A binder for the DUF2867 domain-containing protein from Aggregatilinea faced a chemically mixed site, formed mainly by strands and helices. Nonpolar side chains there lay among charged and polar ones, so the problem was to cover the former without stranding the latter away from water or a partner.

Target sequence: MDHGIEYARQFPALAAYMDDADHIDIKHIDARLDLRAFVAATMTYEPGWMVALYRIRERLVRVLGIPSDGVPIGQGQTRPEDLVFAPGGKVSFFNTLAAEEDRFWLGAVDDTHLSAGAAIVAEPLGEGVNRFYTITVVHYHNQRGRVYFNIIRPFHHLVVYTSMRSAIRRSHAAA

The starting minibinder, 80 residues long: MREYEDDEDVDDDDGFMEFFRREMMESTEIMKNLPPKPKNPKKRDDVVDIYDAILDLYYAMKKEMEEDMEEDREREREEE

Here is the predicted structure of the unmutated complex.
């Protein structure tokens, strides 16, 4: 078991969501940020190429016969203090399922083909530095969901990779 | 059966690019194994529409991401 996964599973909500998942991936980066700042920067990063990907995704889901309400685009930046770390809140298009201040945030989107969850977990390393884990958890509901995710999987990784790195770049500029 | 992928240090650009390349190869293999395009043009066929659309979207997404990644590398070089 990967250390980051073991660390995340100490939180019952994360352990429960990861159980029976069809896909789990994890990325990490170290930063002098608190959880709210990292979540705000990472989850609301929306450069032009990501908007283009979301529009292409809308065509793909129609081609695959996947009913979808669409991905909200252009929601803009959300300040860390304005994040709602409670069930019923949203970060980007994810609905917050669970969160603990300075520890973790879990958000998810659910549709008829799959459920996708994003968990961001902060492991303190001392001196104000956290190791942030971004964990993606996918539950397939049917074969079309499986095909969809596996076609877009490399782009998923690129989105997460660039979003996490953008959080570091923006935090240095603000300091 | 559950898939667990290795933890990735996203500060490692070279490691990510190698990983991304492998992921693109796997996605491309899935696209090659989709049902072949029917050759009957008189029939509106969901399989034909899906096949063409997936191929178009896949290559459009790949091209956009490769161009944006090259743009980011150029910006970083200019800041040096």
């Amino acid at each position: 078991m990967d250390h980051g996964i073991e660390y995340a599973r100490q939180f019952p909500a994360l352990a429960a969501y990861m159980d029976d998942a069809d896909h789990i991936d994890i990325k990490h980066i170290d930063a002098r940020l608190d959880l709210r700042a990292f979540v705000a920067a990472t989850m609301t990063y929306e450069p032009g190429w990501m908007v283009a990907l979301y529009r292409i995704r809308e065509r793909l889901v129609r081609v695959l016969g996947i009913p979808s309400d669409g991905v909200p685009i252009g929601q803009g930046q959300t300040r860390p203090e304005d994040l709602v770390f409670a069930p019923g809140g949203k970060v980007s298009f994810f609905n917050t399922l669970a969160a603990e201040e300075d520890r973790f945030w879990l958000g998810a989107v659910d549709d008829t083909h799959l459920s996708a969850g994003a968990a961001i977990v902060a492991e303190p390393l001392g001196e104000g530095v956290n190791r942030f884990y971004t964990i993606t958890v996918v539950h397939y509901h049917n074969q079309r969901g499986r095909v969809y995710f596996n076609i877009i999987r490399p782009f998923h990784h690129l989105v997460v990779y660039t979003s996490m790195r953008s959080a570091i770049r923006r935090s240095h500029a603000a300091a | 059966m559950r898939e667990y992928e290795d933890d990735e240090d996203v500060d490692d650009d070279d490691g990510f690019m190698e990983f991304f390349r492998r992921e693109m190869m796997e996605s491309t293999e899935i696209m090659k194994n989709l049902p072949p395009k029917p050759k009957n043009p008189k029939k509106r066929d969901d399989v034909v529409d899906i096949y063409d659309a997936i191929l178009d979207l896949y290559y459009a997404m790949k091209k956009e991401m490769e161009e944006d990644m090259e743009e980011d590398r150029e910006r970083e070089r200019e800041e040096e």

All structures and binding outcomes here were computed, and none came from an assay. Each trial was compared with the parent, the best design so far. The first parent had no reliably predicted placement on the target.

## Trial 1: Positions 2, 23 and 53

Changing the binder's arginine 2 to threonine, glutamate 23 to leucine and alanine 53 to leucine had a neutral predicted effect. Two charges went and nonpolar bulk was added, but the placement stayed uncertain and the parent was kept.

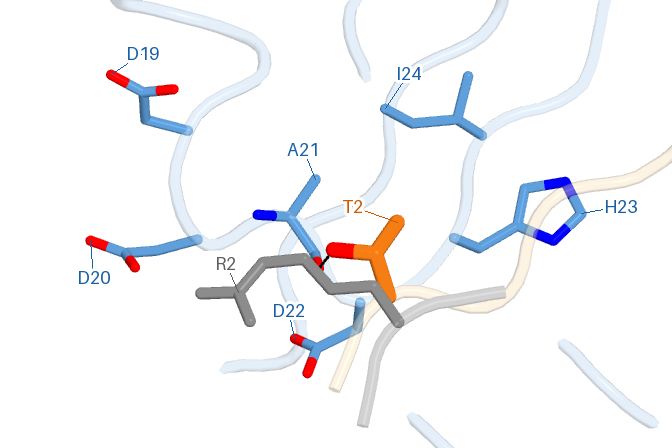
Arginine 2 to threonine near target Asp22, His23 and Ile24, with the old side chain gray, the new one orange and target residues blue. Throughout, dashed lines are the polar contacts of just the one model drawn; only those that persist from model to model count as bonds in the text.

## Trial 2: Positions 11, 20 and 53

Aspartate 11 to tyrosine, phenylalanine 20 to leucine and alanine 53 to glycine came out level in the prediction. Reshaping a loop and both helices established no dependable contacts, and the set was dropped.

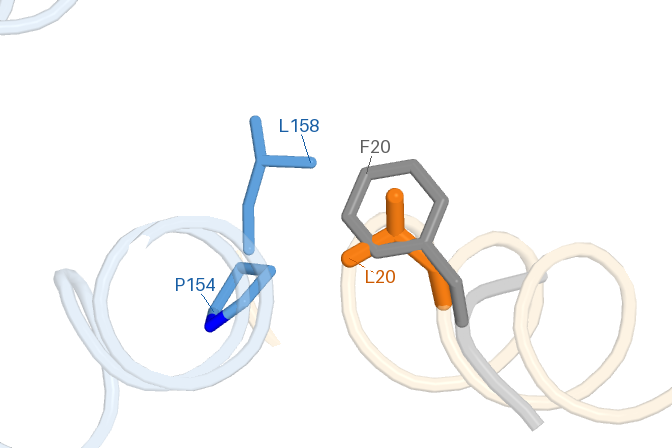
Phenylalanine 20 to leucine, with target Pro154 and Leu158.

## Trial 3: Positions 3, 27 and 57

With glutamate 3 to leucine, serine 27 to threonine and leucine 57 to lysine, the predicted effect was negative. Charging a nonpolar position in the second helix may have been costly, but without a credible pose this rejected set could not be explained by contacts.

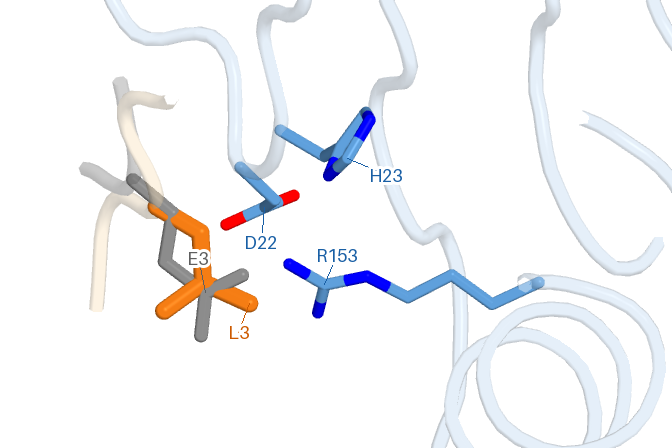
Glutamate 3 to leucine, with target Asp22, His23 and Arg153.

## Trial 4: Positions 3 and 9

Glutamate 3 to isoleucine and aspartate 9 to asparagine left the prediction about unchanged. Removing acids from the binder's strand and the following loop did not define an interface, so the parent stood.

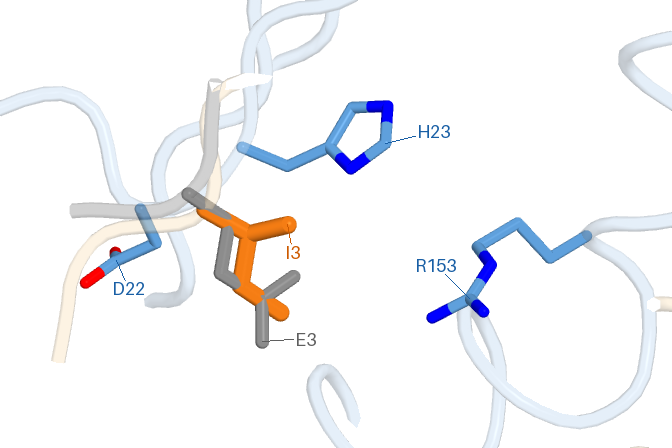
Glutamate 3 to isoleucine, with target Asp22, His23 and Arg153.

## Trial 5: Position 65

Methionine 65 to glutamine made no appreciable predicted difference. The more polar side chain in the second helix left the pose unresolved and was not retained.

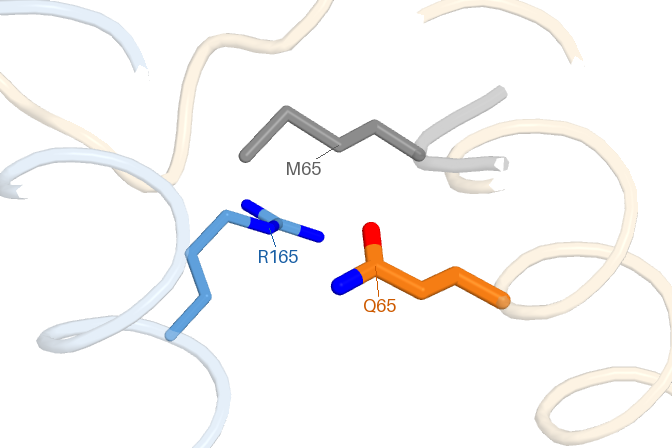
Methionine 65 to glutamine near target Arg165, with the old binder laid onto the new pose.

## Trial 6: Position 58

For tyrosine 58 to arginine, the predicted effect was negligible. Trading a ring for a positive charge in the same helix yielded no trustworthy contacts, and tyrosine stayed.

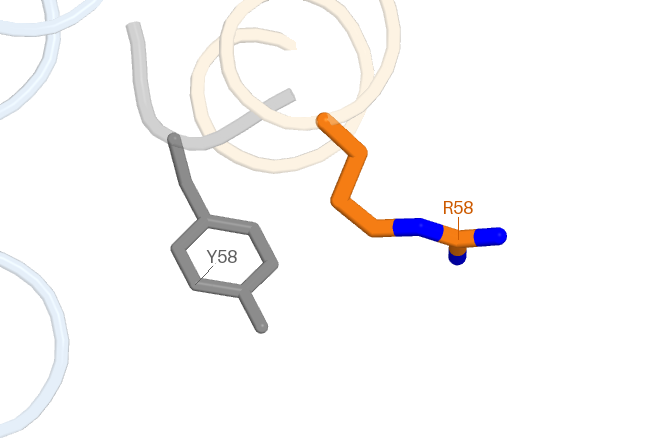
Tyrosine 58 to arginine, with the old binder laid onto the new pose and no target residue close enough to draw.

## Trial 7: Positions 9, 16 and 20

Aspartate 9 to glycine, phenylalanine 16 to tyrosine and phenylalanine 20 to arginine came out behind in the prediction and were discarded. The first helix lost nonpolar character, a possible cause that the uncertain poses could not confirm.

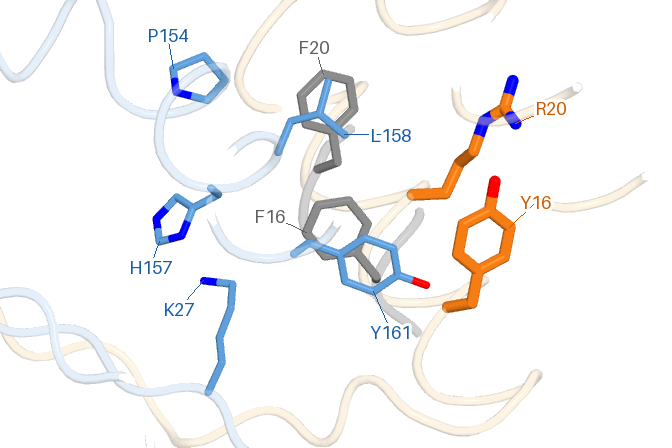
Phenylalanine 16 to tyrosine and phenylalanine 20 to arginine, with target Pro154, His157, Leu158 and Tyr161.

## Trial 8: Positions 5, 11 and 61

Glutamate 5 to asparagine, aspartate 11 to phenylalanine and methionine 61 to tyrosine ran about even with the parent in the prediction. The added rings supplied no clear anchor and the set was not kept.

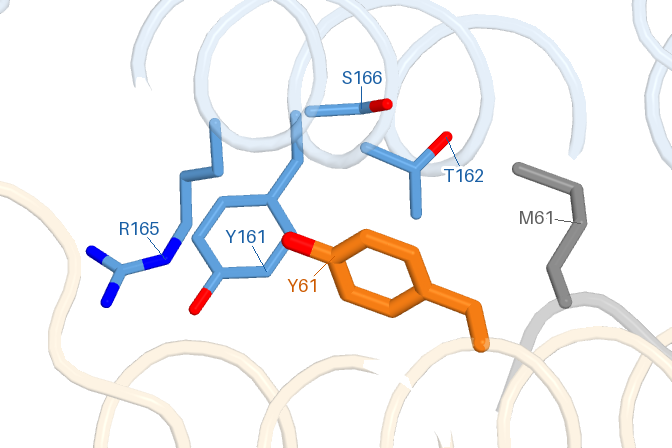
Methionine 61 to tyrosine near target Tyr161 and Arg165, with the old binder laid onto the new pose.

## Trial 9: Positions 27 and 54

Serine 27 to arginine with isoleucine 54 to methionine was neutral in the prediction. A longer side chain on each helix still left the binder unplaced, so the starting design remained the parent.

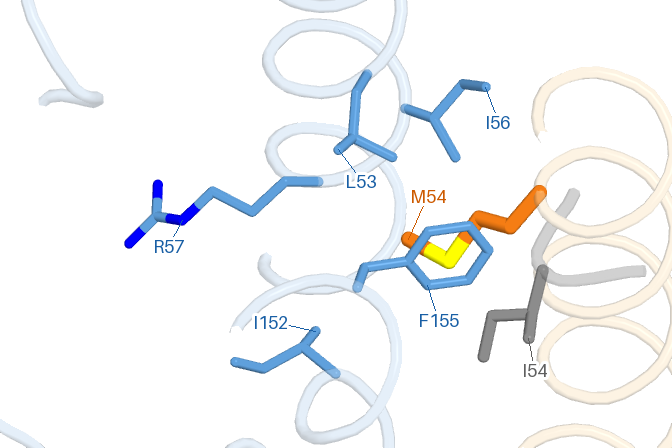
Isoleucine 54 to methionine near target Leu53, Ile56 and Phe155, with the old binder laid onto the new pose.

## Trial 10: Positions 8 and 13

Glutamate 8 to glutamine and aspartate 13 to proline came out ahead in the prediction and formed the new parent. A well-defined pose appeared. The binder's Gln8 paired its backbone with target Ile26 and His28, and lay against and hydrogen-bonded to target Lys27. Binder Pro13 only grazed target Tyr161 and Arg165.

Proline often suits the beginning of a helix, so it may have organized the binder while glutamine fitted along the target's strand. Their contributions were not separated.

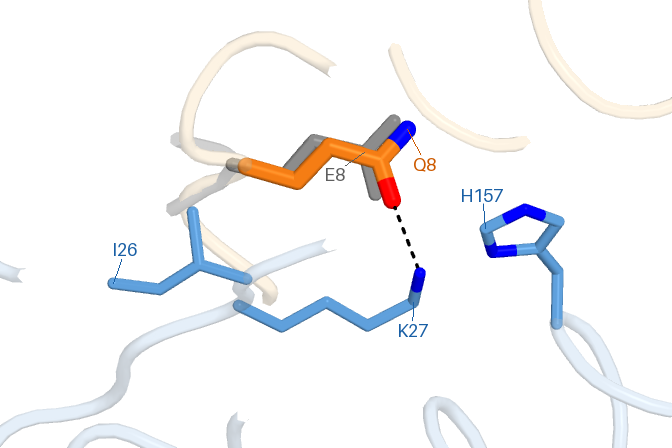
Glutamate 8 to glutamine, with target Ile26, Lys27 and His157.

## Trial 11: Positions 9, 10 and 34

The predicted effect of aspartate 9 to glutamate, valine 10 to threonine and leucine 34 to glutamate was negative, and the parent was kept. The defined pose was lost. Binder Asp9 had rested on target His28, and binder Leu34 on target Leu64 and Ile151. Binder Val10 had nestled among target Lys27, Ile29, Tyr161, Met164 and Arg165, with its backbone bonded to His28 and Arg165.

Threonine resembles valine in shape, but its hydroxyl needs a partner when buried. That, or the charge at position 34, plausibly disturbed a nonpolar contact.

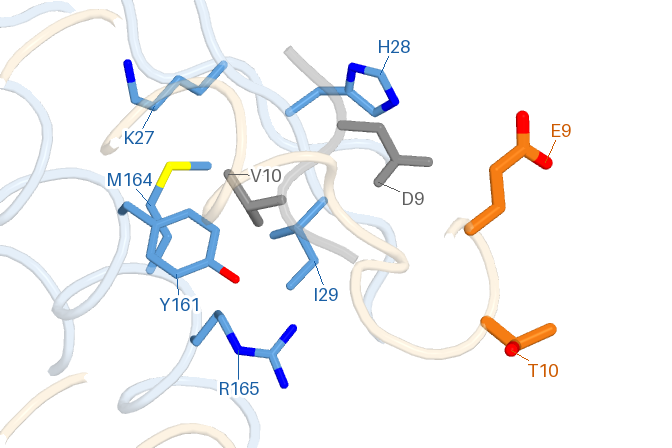
Valine 10 to threonine and aspartate 9 to glutamate, laid onto the earlier pose, with target His28, Ile29, Tyr161 and Met164.

## Trial 12: Position 20

Phenylalanine 20 to proline fell far behind in the prediction and was rejected. The ring had covered target Pro154 and Leu158, and the variant could no longer be placed with confidence. Proline lacks the amide hydrogen needed within a helix, so it probably distorted the first helix as well as removing that cover.

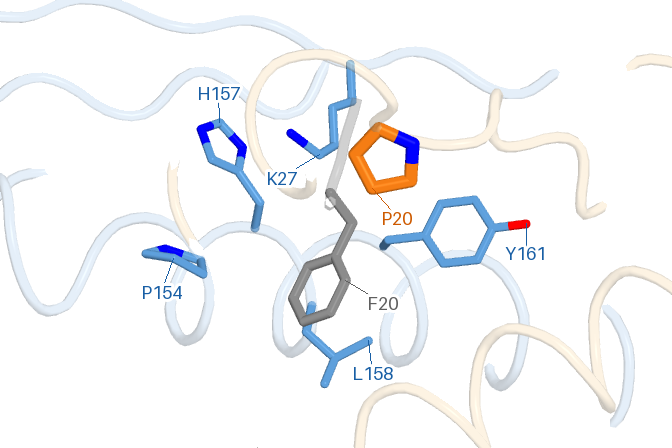
Phenylalanine 20 to proline, laid onto the earlier pose, with target Pro154, His157 and Leu158.

## Trial 13: Positions 5, 23 and 68

Glutamate 5 to aspartate, glutamate 23 to glutamine and aspartate 68 to glutamate had a neutral predicted effect and were not adopted. Binder Asp5 preserved the salt bridge to target Arg153 and the hydrogen bond to His157, but also the like-charge approach to Asp25. Binder Gln23 lost its bridge to target Arg153 while still touching Pro154 and His157, and position 68 remained paired with target Arg169. These conservative substitutions apparently left the overall balance intact.

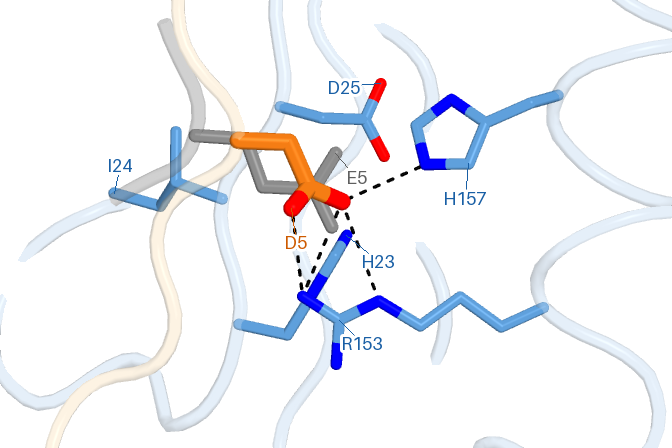
Glutamate 5 to aspartate, with target Asp25, Arg153 and His157.

## Trial 14: Position 54

Alone, isoleucine 54 to methionine had a positive predicted effect and was carried forward. Both side chains touched target Phe155, so the local contacts did not explain the gain. Elsewhere, binder Val10, Asp46 and Glu64 gained contacts with target His28, Val63 and Trp49, respectively, while binder Leu34 left target Leu64.

Flexible, unbranched methionine may have let the second helix settle better. It had brought no gain in trial 9, but there it accompanied Arg27 in a binder lacking a defined pose.

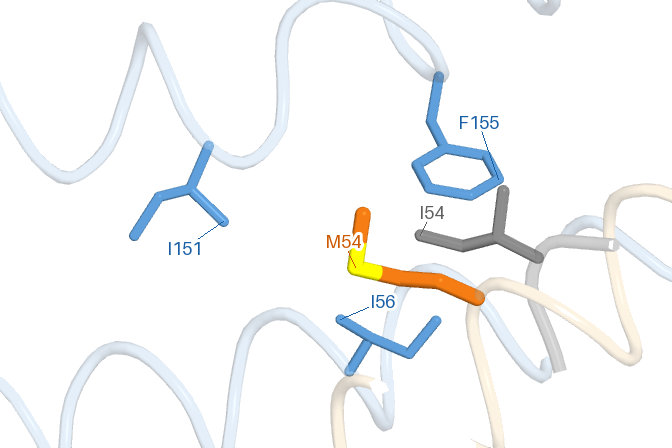
Isoleucine 54 to methionine, with target Ile56, Ile151 and Phe155.

## Trial 15: Positions 5, 19 and 46

Glutamate 5 to isoleucine, phenylalanine 19 to leucine and aspartate 46 to glutamate came out ahead in the prediction, becoming the parent. Binder Ile5 kept the backbone pairing with target Ile24. It gave up polar bonds to target Arg153 and His157, but escaped the repulsion from Asp25 that both acids had faced. Isoleucine also favors strands.

Binder Leu19 still met target His157, and binder Glu46 bridged to target Arg59 instead of Arg62. Binder Phe20 also reached target Phe155. Relief of repulsion was a plausible benefit, though no substitution was isolated.

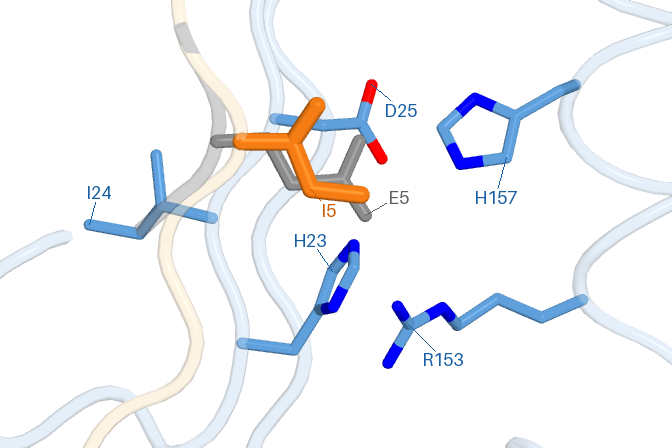
Glutamate 5 to isoleucine, with target Ile24, Asp25, Arg153 and His157.

## Trial 16: Positions 3, 24 and 47

For glutamate 3 to serine, methionine 24 to phenylalanine and valine 47 to leucine, the predicted effect was positive, and all were kept. Binder Ser3 retained backbone bonds to target Asp22 and Ile24. It exchanged a salt bridge to target Arg153 and a hydrogen bond to Tyr140 for hydrogen bonds to His23 and Arg153.

Binder Phe24 still lay on target Pro154 and Phe155, and binder Leu47 on target Val63. The larger side chains may have covered these nonpolar surfaces more fully, but the credit could not be divided.

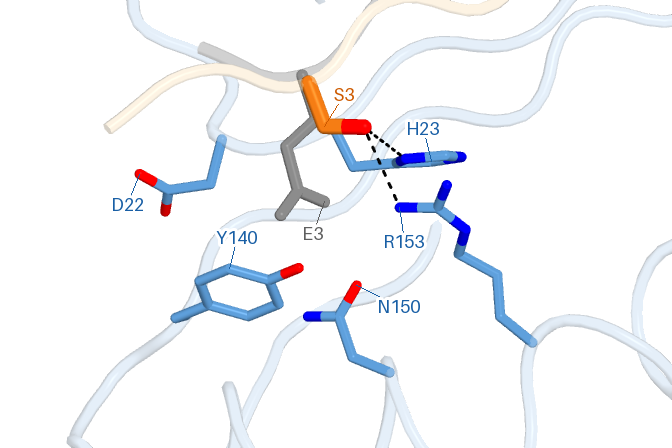
Glutamate 3 to serine, with target Asp22, His23, Tyr140 and Arg153.

## What the site favored

The best design combined the substitutions of trials 10, 14, 15 and 16. It came out far ahead of the start in the prediction, with a confidently modelled interface.

Its sequence: MRSYIDDQDVDDPDGFMELFRREFMESTEIMKNLPPKPKNPKKRDELVDIYDAMLDLYYAMKKEMEEDMEEDREREREEE

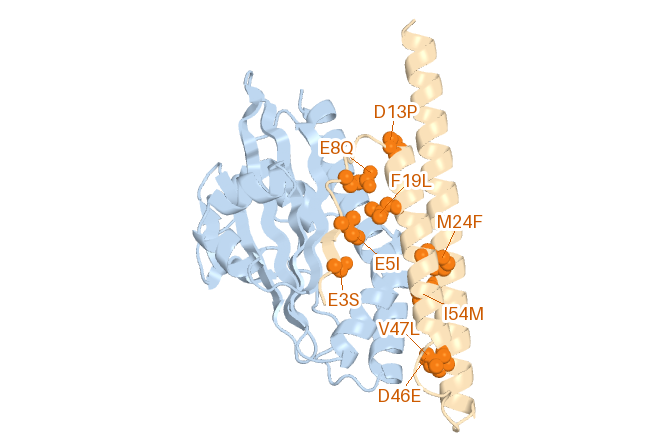
The final complex, with the target pale blue, the binder pale orange and side chains differing from the start as orange spheres.

The predictions favored backbone pairing along the target's strand from Asp22 to His28, through binder positions 3, 5, 8 and 10. The preferred design had small, polar Ser3, uncharged Ile5 and Gln8, and nonpolar Val10, followed by Pro13 as the first helix began.

The target's helices were matched by nonpolar side chains. Binder Phe16, Phe20 and Phe24 covered the surface around target Pro154, Phe155 and Leu158, while binder Leu47, Ile50, Met54, Leu57 and Met61 spanned target Val63, Ile56, Phe155 and Trp49. Acids met the target's arginines: binder Glu23 and Glu26 at Arg153, Glu46 and Asp49 at Arg59, and Asp11 and Asp72 at Arg165.

The clearest predicted liability was proline within the first helix at position 20. Less certainly, since the evidence came from combined substitutions, the predictions favored avoiding polar groups at nonpolar contacts such as binder positions 10 and 57, and an acid beside target Asp25.